User: The target is a Bacteroidota antibiotic biosynthesis monooxygenase: MEKEVIVKWTIKETETAEILKLLPALAEATKKEPGNVYYAIYQSETNPHELILHERYTDAQAQEDHKNSAHYQAIVAGKIIPHLEAREVYVVKQLF

The starting binder is a nanobody, numbered sequentially: QVQLVESGGGSVQAGGSLRLSCVASGDVGRIKIVGWFRQAPGKEREGVAALRTASGSTYYADSVKGRFTVSLDNAKNTVYLQMNSLKPEDTALYYCAADLFETSQLLSPEAYVYWGQGTQVTVSA

Computed backbone of the complex, before any changes:
């Protein structure tokens, strides 16, 4: 069964410029994962420190493979998470 | 960053007990939640027990309530899972997980960024 998540990152205001620089490499590597179906990162037009990630994986194992990947560990876990003010995760399914 | 290392897994007969340990290192002072998860072959990873580091509040999956206890030793940066009255259905790879942010979804694996490598628990009939 496909796994789909919406993630909101609220970045510490002084860190946003540096975090944004990491996103192209993160997105490129994630899209190359065999089990990644969709991956997009959005920035709020009213608050530049808020990002929305929309992610879809072919199954639960593919999502775990993403979290175990070198790019997730080095970039997300290693460099992004420590500079967030908040992280909210919504596990979702598409209704229509 | 946070590193997590589990230990204490093994083989035990039904009705037996095991205690799992998870030692945290790195940015341990920033950890807000810790959870224990398990994954049996061919199944999705599921939440077993969790605790909030600030309040000490604990949460359990219905399948383990009354049998499993999660606890924290701040002096050793170690979280424990005491597993009593074990059943063959408890056989799985057990993972420790931690996160830097509060959530209402403490038993959801998606809430956690930091994970250990897992320790195997096998319960024979």
């Amino acid at each position: 069964m496909e796994k789909e998540v919406i993630v909101k990152w609220t970045i510490k205001e002084t860190e946003t410029a540096e975090i944004l620089k990491l996103l192209p490499a993160l997105a490129e590597a994630t899209k190359k994962e065999p089990g990644n179906v969709y991956y997009a990162i959005y920035q709020s037009e009213t608050n530049p420190h808020e990002l929305i990630l929309h992610e879809r994986y072919t199954d639960a194992q593919a999502q775990e493979d993403h979290k175990n990947s070198a790019h997730y560990q080095a970039i997300v876990a290693g460099k992004i998470i420590p500079h967030l003010e908040a992280r909210e995760v919504y596990v979702v399914k598409q209704l229509f | 960053q946070v590193q997590l290392v589990e230990s204490g897994g093994g083989s035990v007969q039904a009705g037996g007990s095991l205690r799992l340990s998870c030692v945290a290192s790195g940015d341990v002072g920033r950890i807000k939640i810790v959870g224990w998860f398990r994954q049996a072959p061919g199944k999705e990873r599921e939440g077993v027990a969790a605790l909030r580091t600030a309040s000490g509040s604990t949460y359990y999956a219905d399948s383990v309530k009354g049998r499993f206890t999660v606890s924290l030793d701040n002096a050793k940066n170690t979280v424990y899972l005491q597993m009593n009255s074990l059943k063959p259905e408890d056989t799985a790879l057990y993972y420790c997980a931690a996160d830097l942010f509060e959530t209402s979804q403490l038993l959801s694996p998606e809430a956690y960024v930091y994970w250990g490598q897992g320790t195997q628990v096998t319960v024979s009939a």

Where do they meet?

Expert: The binder's CDR3 lies against a target strand (E85 to V91), a loop (I81, P82, L84) and helical K67 and A77. Binder framework residues E44 and R45 form salt bridges with target K3 and E64. All structures and binding outcomes here are computed, not measured.

User: Is Y114->F in CDR3 expected to enhance or reduce affinity?

Expert: Expected to do neither, so the starting design remains the baseline. Y114 packs against target A77 and I81 and hydrogen-bonds to the A77 backbone. Phenylalanine lacks the hydroxyl and only grazes A77, so that bond seems dispensable.

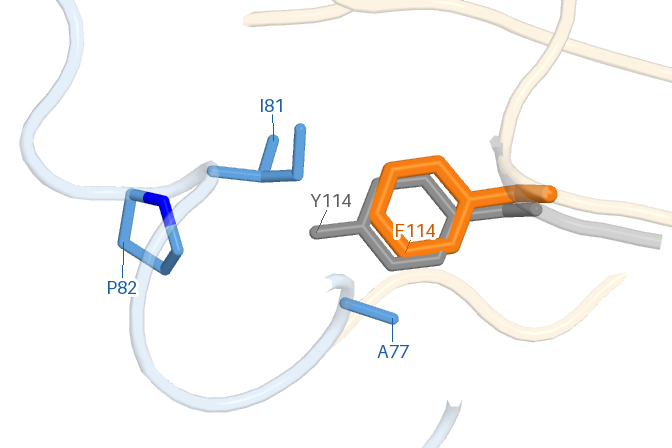
Y114->F near target A77, I81 and P82, with the old side chain gray, the new one orange and the target blue. Each close-up shows one of several predicted models, with close polar atoms joined by dashes; the text follows the consensus of the predictions, so the two can differ.

User: Does L100->N make the binder less effective?

Expert: Yes, it is predicted to be less effective. Leucine rests against target I81, which polar asparagine hardly reaches, and binder Y114 loses its I81 contact and hydrogen bond. I81 probably needs a nonpolar partner.

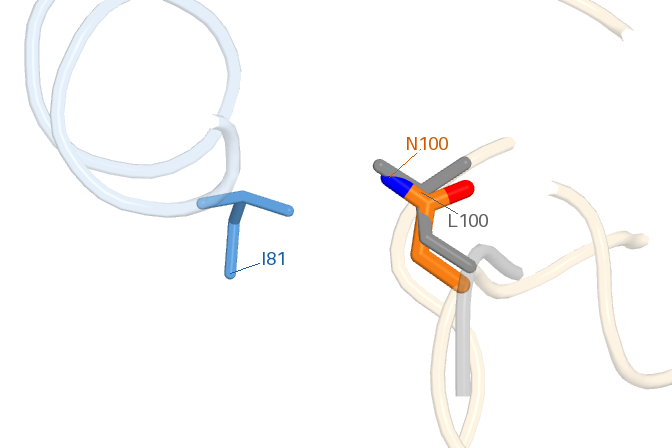
L100->N beside target I81.

User: Is the effect of F101->Q/A111->T on affinity positive, negative or null?

Expert: Negative, in the prediction. F101 covers target L84 through R87, while glutamine reaches only A86 and R87. T111 keeps alanine's backbone hydrogen bond to target R87. Losing the broad ring may be the cost, but neither substitution is isolated.

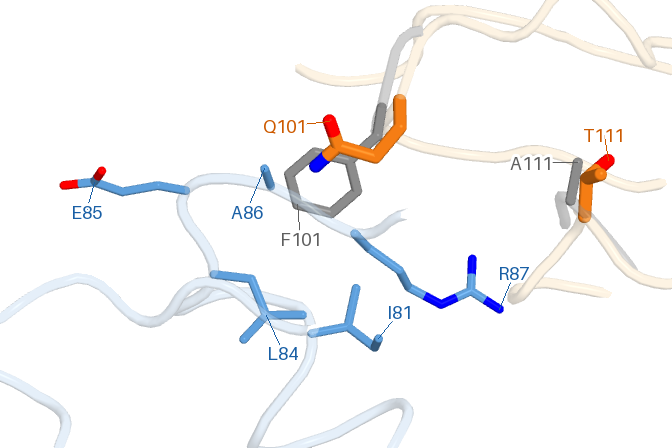
F101->Q/A111->T with target I81 and L84 through R87.

User: True or false: D99->E/F101->D would boost affinity.

Expert: False; predicted affinity falls sharply, and the mutant has no reliable placement on the target. The pair lengthens the acid that pairs with target R87 and swaps a packing ring for a charge. Either could be disruptive.

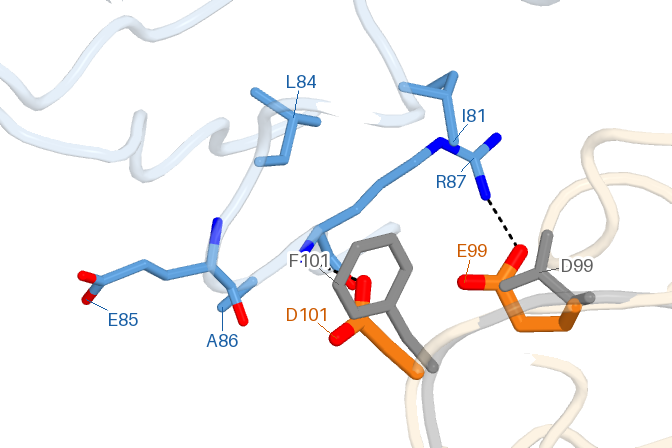
D99->E/F101->D with target I81 and L84 through R87.

User: After A111->V, does binding go down?

Expert: No, it is predicted to go up, and this becomes the baseline. Valine keeps the backbone bond to target R87 and adds contact with target V89, plausibly a useful hydrophobic match. Binder E110 also moves its backbone bond from target R87 to K67.

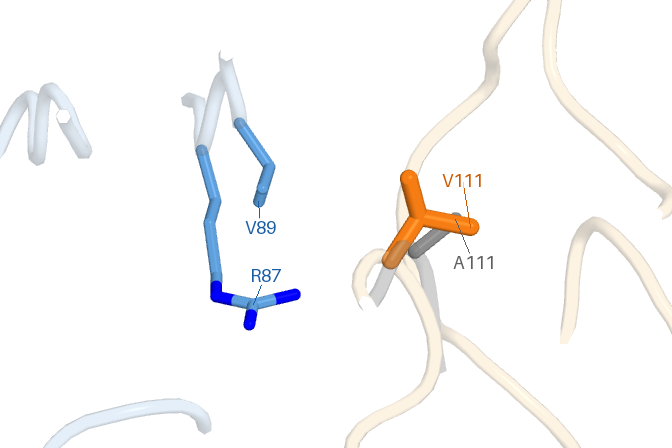
A111->V beside target R87 and V89.

User: Should P109->G/Y112->H enhance or reduce affinity?

Expert: It is expected to reduce it greatly. Both positions hydrogen-bond to target K67 through their backbones, before and after, so contacts don't explain the drop. Losing proline's rigidity or tyrosine's bulk might loosen CDR3.

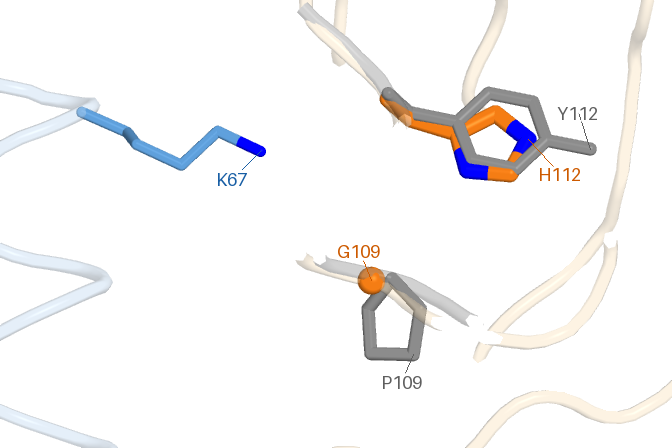
P109->G/Y112->H near target K67.

User: Does F101->Y/Y114->F leave the binder less effective?

Expert: Yes, far less, by prediction. Y101 keeps phenylalanine's packing and adds hydrogen bonds to the backbone of target I81 and L84, while F114 again loses its grip on A77 and I81. Y114->F was neutral in the starting design, so suspicion falls on Y101, or the combination, despite the extra bonds.

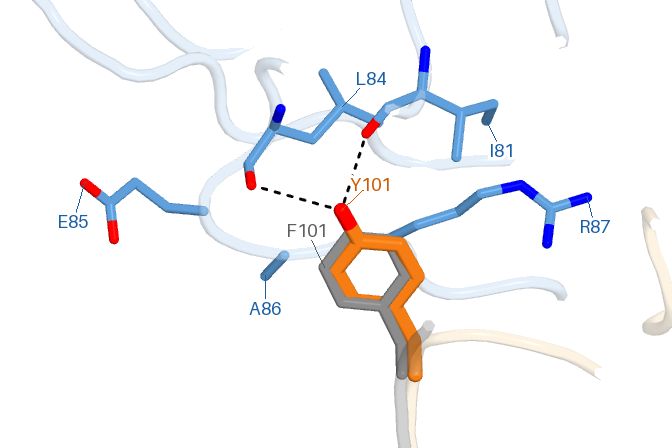
F101->Y with target I81 and L84 through R87.

User: Is the effect of D99->Q/F101->Y positive, negative or null?

Expert: Strongly negative in the model. Q99 gives up the salt bridge to target R87, and Y101 now hydrogen-bonds to that arginine. Binder E102 and T103 gain bonds to the target strand, but framework Q1 and E44 lose their contacts, suggesting a less favorable docking angle.

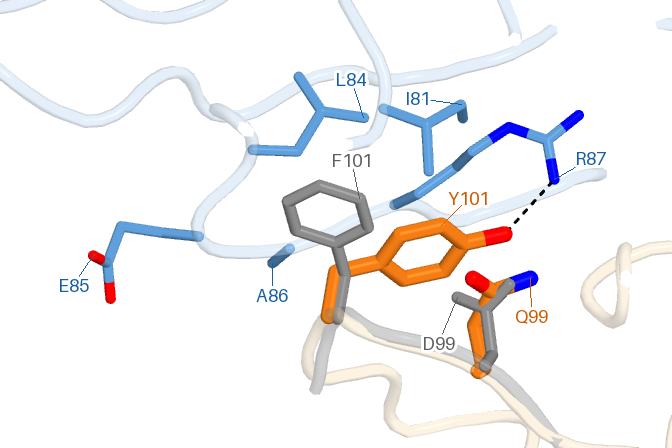
D99->Q/F101->Y with target I81 and L84 through R87, the old binder overlaid on the new pose.

User: True or false: D99->G would raise affinity.

Expert: False; computed affinity drops steeply. The salt bridge to target R87 disappears, as does binder V111's backbone bond to that residue. Having no side chain, glycine may also leave CDR3 too flexible.

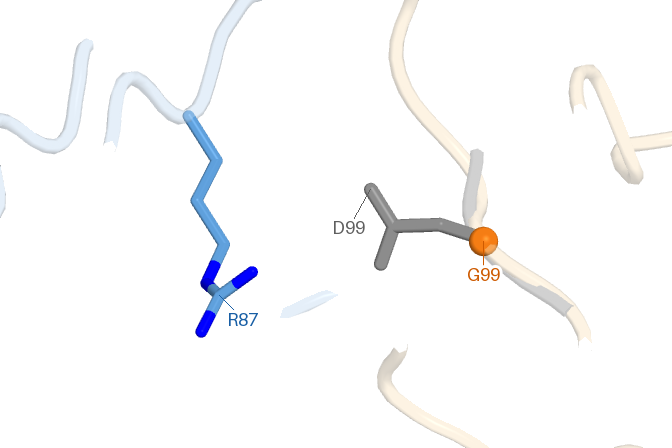
D99->G near target R87.

User: Does binding go down with D99->I/V113->A?

Expert: Yes, far down in the prediction, with no dependable bound structure. Isoleucine cannot form the salt bridge to target R87, and alanine shrinks a side chain that packed against target A77, I81 and R87. Their effects cannot be separated.

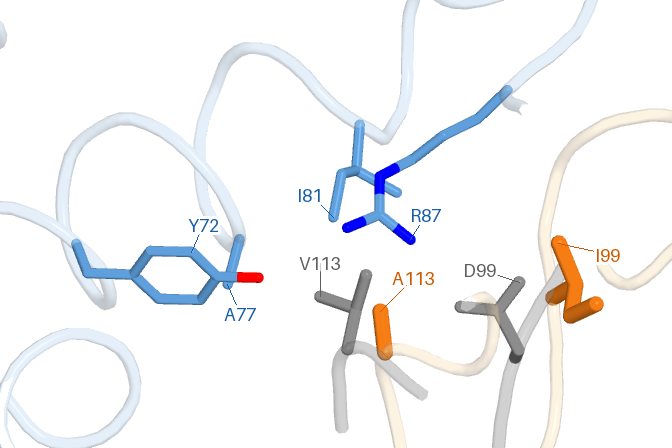
D99->I/V113->A with target Y72, A77, I81 and R87.

User: Is E110->R expected to enhance or reduce affinity?

Expert: Neither is expected, so the baseline keeps E110. Both residues touch target V91 and bond to K67 through their backbone. Arginine trades target V5 for Q63 and a hydrogen bond to the E4 backbone. Charge appears to matter little here.

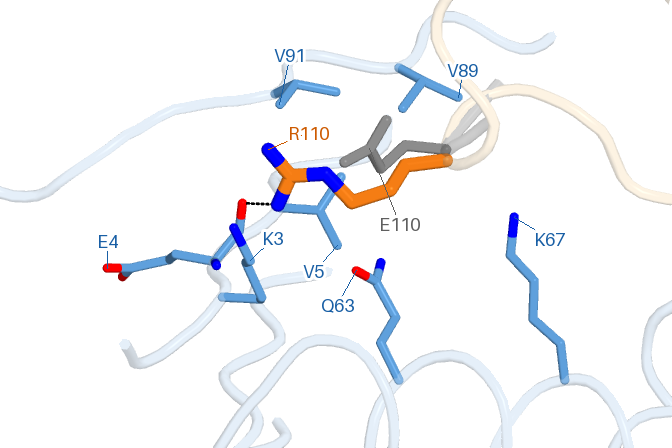
E110->R among target K3, E4, V5, Q63, K67, V89 and V91.

User: Does D99->S/Y114->H make the binder less effective?

Expert: Yes, predicted binding is weaker. Neither new residue holds a lasting target contact, so the salt bridge to R87 and tyrosine's hold on A77 and I81 both vanish. This mutant alone cannot show which loss matters.

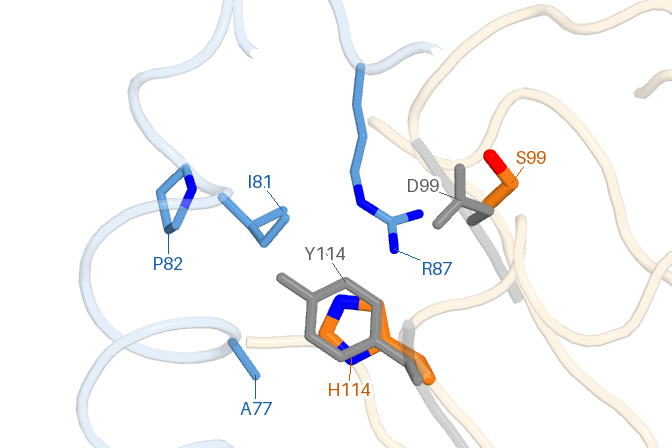
D99->S/Y114->H with target A77, I81, P82 and R87.

User: Is the effect of D99->S alone positive, negative or null?

Expert: Positive, as predicted, and it joins the baseline. The salt bridge is gone, but binder F101 reaches target I81, and binder E110's backbone returns from target K67 to R87. Glycine produced those shifts too, yet lost V111's bond to R87, which serine preserves. Perhaps a small polar side chain supports the loop's shape. The comparison also points to Y114->H as the previous mutant's liability.

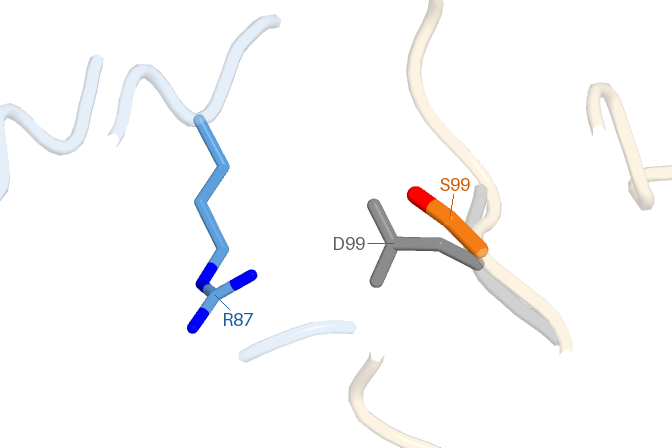
D99->S near target R87.

User: True or false: G29->S would boost affinity.

Expert: False; modelled affinity stays level, and G29 is retained. Neither residue at this CDR1 position makes sustained contact with the target.

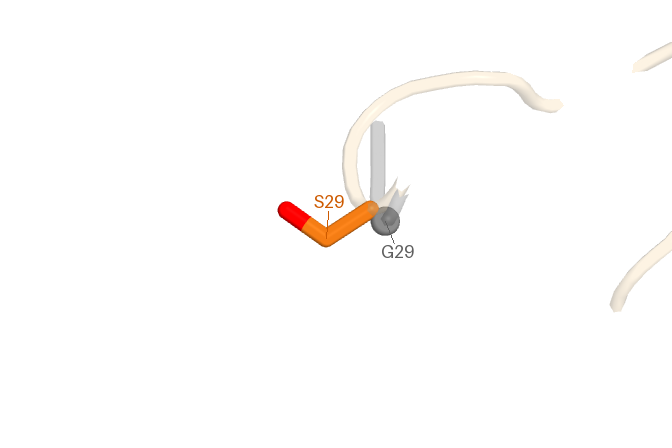
G29->S, with no target residue close enough to draw.

User: After L106->P/S108->L, does binding go down?

Expert: No, it is predicted to rise, and both enter the baseline. L108 packs against target V91, where serine made no stable contact. Position 106 stays off the target, though proline may stiffen CDR3. Binder V113 gains target Y72, while contacts with target V5 and V89 are lost. The credit belongs to the pair.

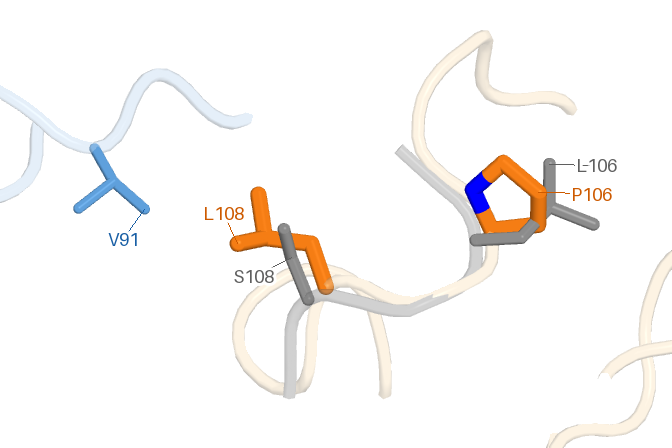
L106->P/S108->L near target V91.

User: Should V111->R/Y112->A enhance or reduce affinity?

Expert: A large reduction is expected. R111 engages target V89 but loses valine's backbone bond to R87, and binder V113 lets go of target Y72 and A77. Y112 only brushed the target, so removing its ring may instead disturb the loop itself.

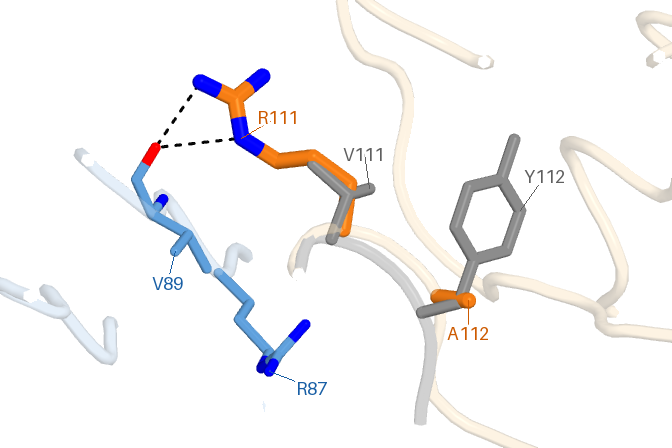
V111->R/Y112->A beside target R87 and V89.

User: Does E110->R/Y112->E render the binder less effective?

Expert: Yes, much less in the prediction, which finds no trustworthy docking arrangement. E110 had contacted target R87 and V91, but arginine was tolerated there in an earlier baseline. Replacing the Y112 ring with an acid is the likelier cause.

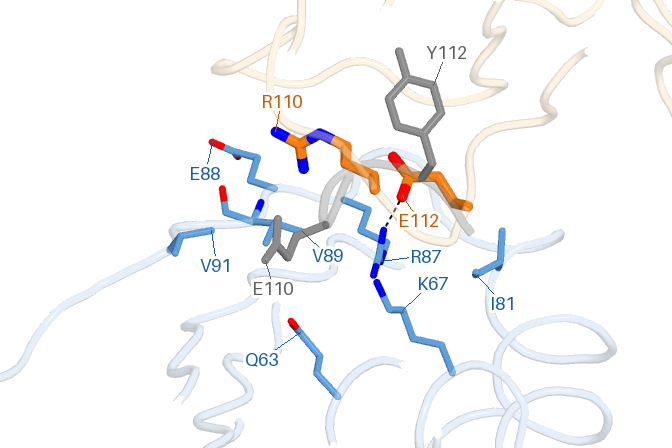
E110->R/Y112->E with target Q63, K67, I81, R87, E88, V89 and V91.

User: Is the effect of L108->R/Y114->L positive, negative or null?

Expert: The computed effect is strongly negative. R108 still touches target V91 but brings positive charge near target K3. L114 loses tyrosine's contacts with A77 and I81, and binder L100 also slips off I81. Repulsion and lost packing may both contribute.

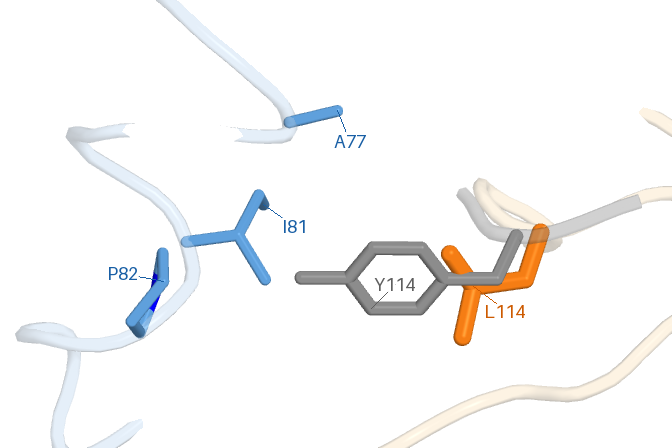
Y114->L near target A77, I81 and P82.

User: True or false: Y112->D would increase affinity.

Expert: False; predicted affinity falls a long way. Tyrosine only skims target K67 and R87, aspartate skims K67, and binder Y114 loses its packing on target A77. Such small contact changes hardly explain the drop. Every mutant replacing Y112 fares much worse, suggesting that its ring supports the shape of CDR3.

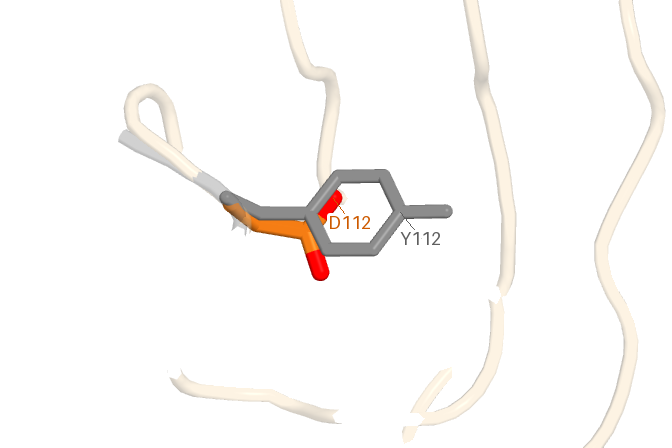
Y112->D, with no target residue close enough to draw.

User: Which design comes out best?

Expert: The one carrying D99->S/L106->P/S108->L/A111->V, which is predicted to bind far better than the start, with a confidently modelled interface.

Its sequence is: QVQLVESGGGSVQAGGSLRLSCVASGDVGRIKIVGWFRQAPGKEREGVAALRTASGSTYYADSVKGRFTVSLDNAKNTVYLQMNSLKPEDTALYYCAASLFETSQPLLPEVYVYWGQGTQVTVSA

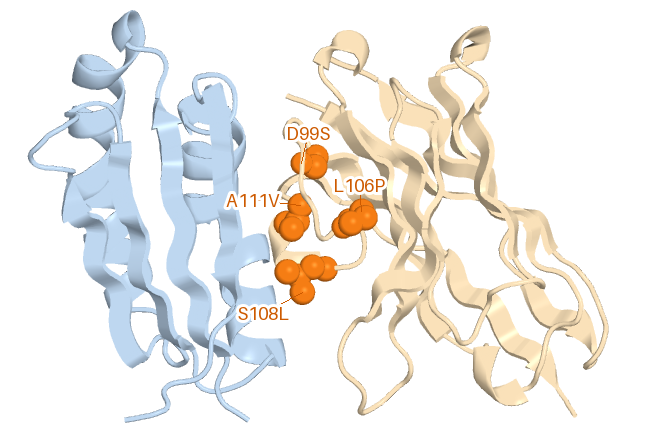
The final complex, with the target pale blue, the binder pale orange and the changed side chains as orange spheres.

User: What does this target want from a binder?

Expert: The predictions favor nonpolar CDR3 side chains around target I81 and along the adjoining strand. Binder L100, F101, V113 and Y114 surround I81, with F101 extending across L84 through R87. Position 114 suits tyrosine or, in the starting design, phenylalanine. Valine is favored at 111, as is leucine at 108, against target V91, when accompanied by P106.

Target R87 is met by the backbones of binder 110 and 111, and serine at 99 is preferred to a salt-bridging aspartate. Position 110 can accept either charge. Y112 is worth keeping despite its slight contact, and the framework salt bridges to target K3 and E64 persist in the best design.

The predictions argue against glycine at 99, asparagine at 100, histidine at 114 and aspartate at 112. With less certainty, since they come only from paired substitutions, they also disfavor polar replacements for F101, even tyrosine, and arginine at 108 or 111.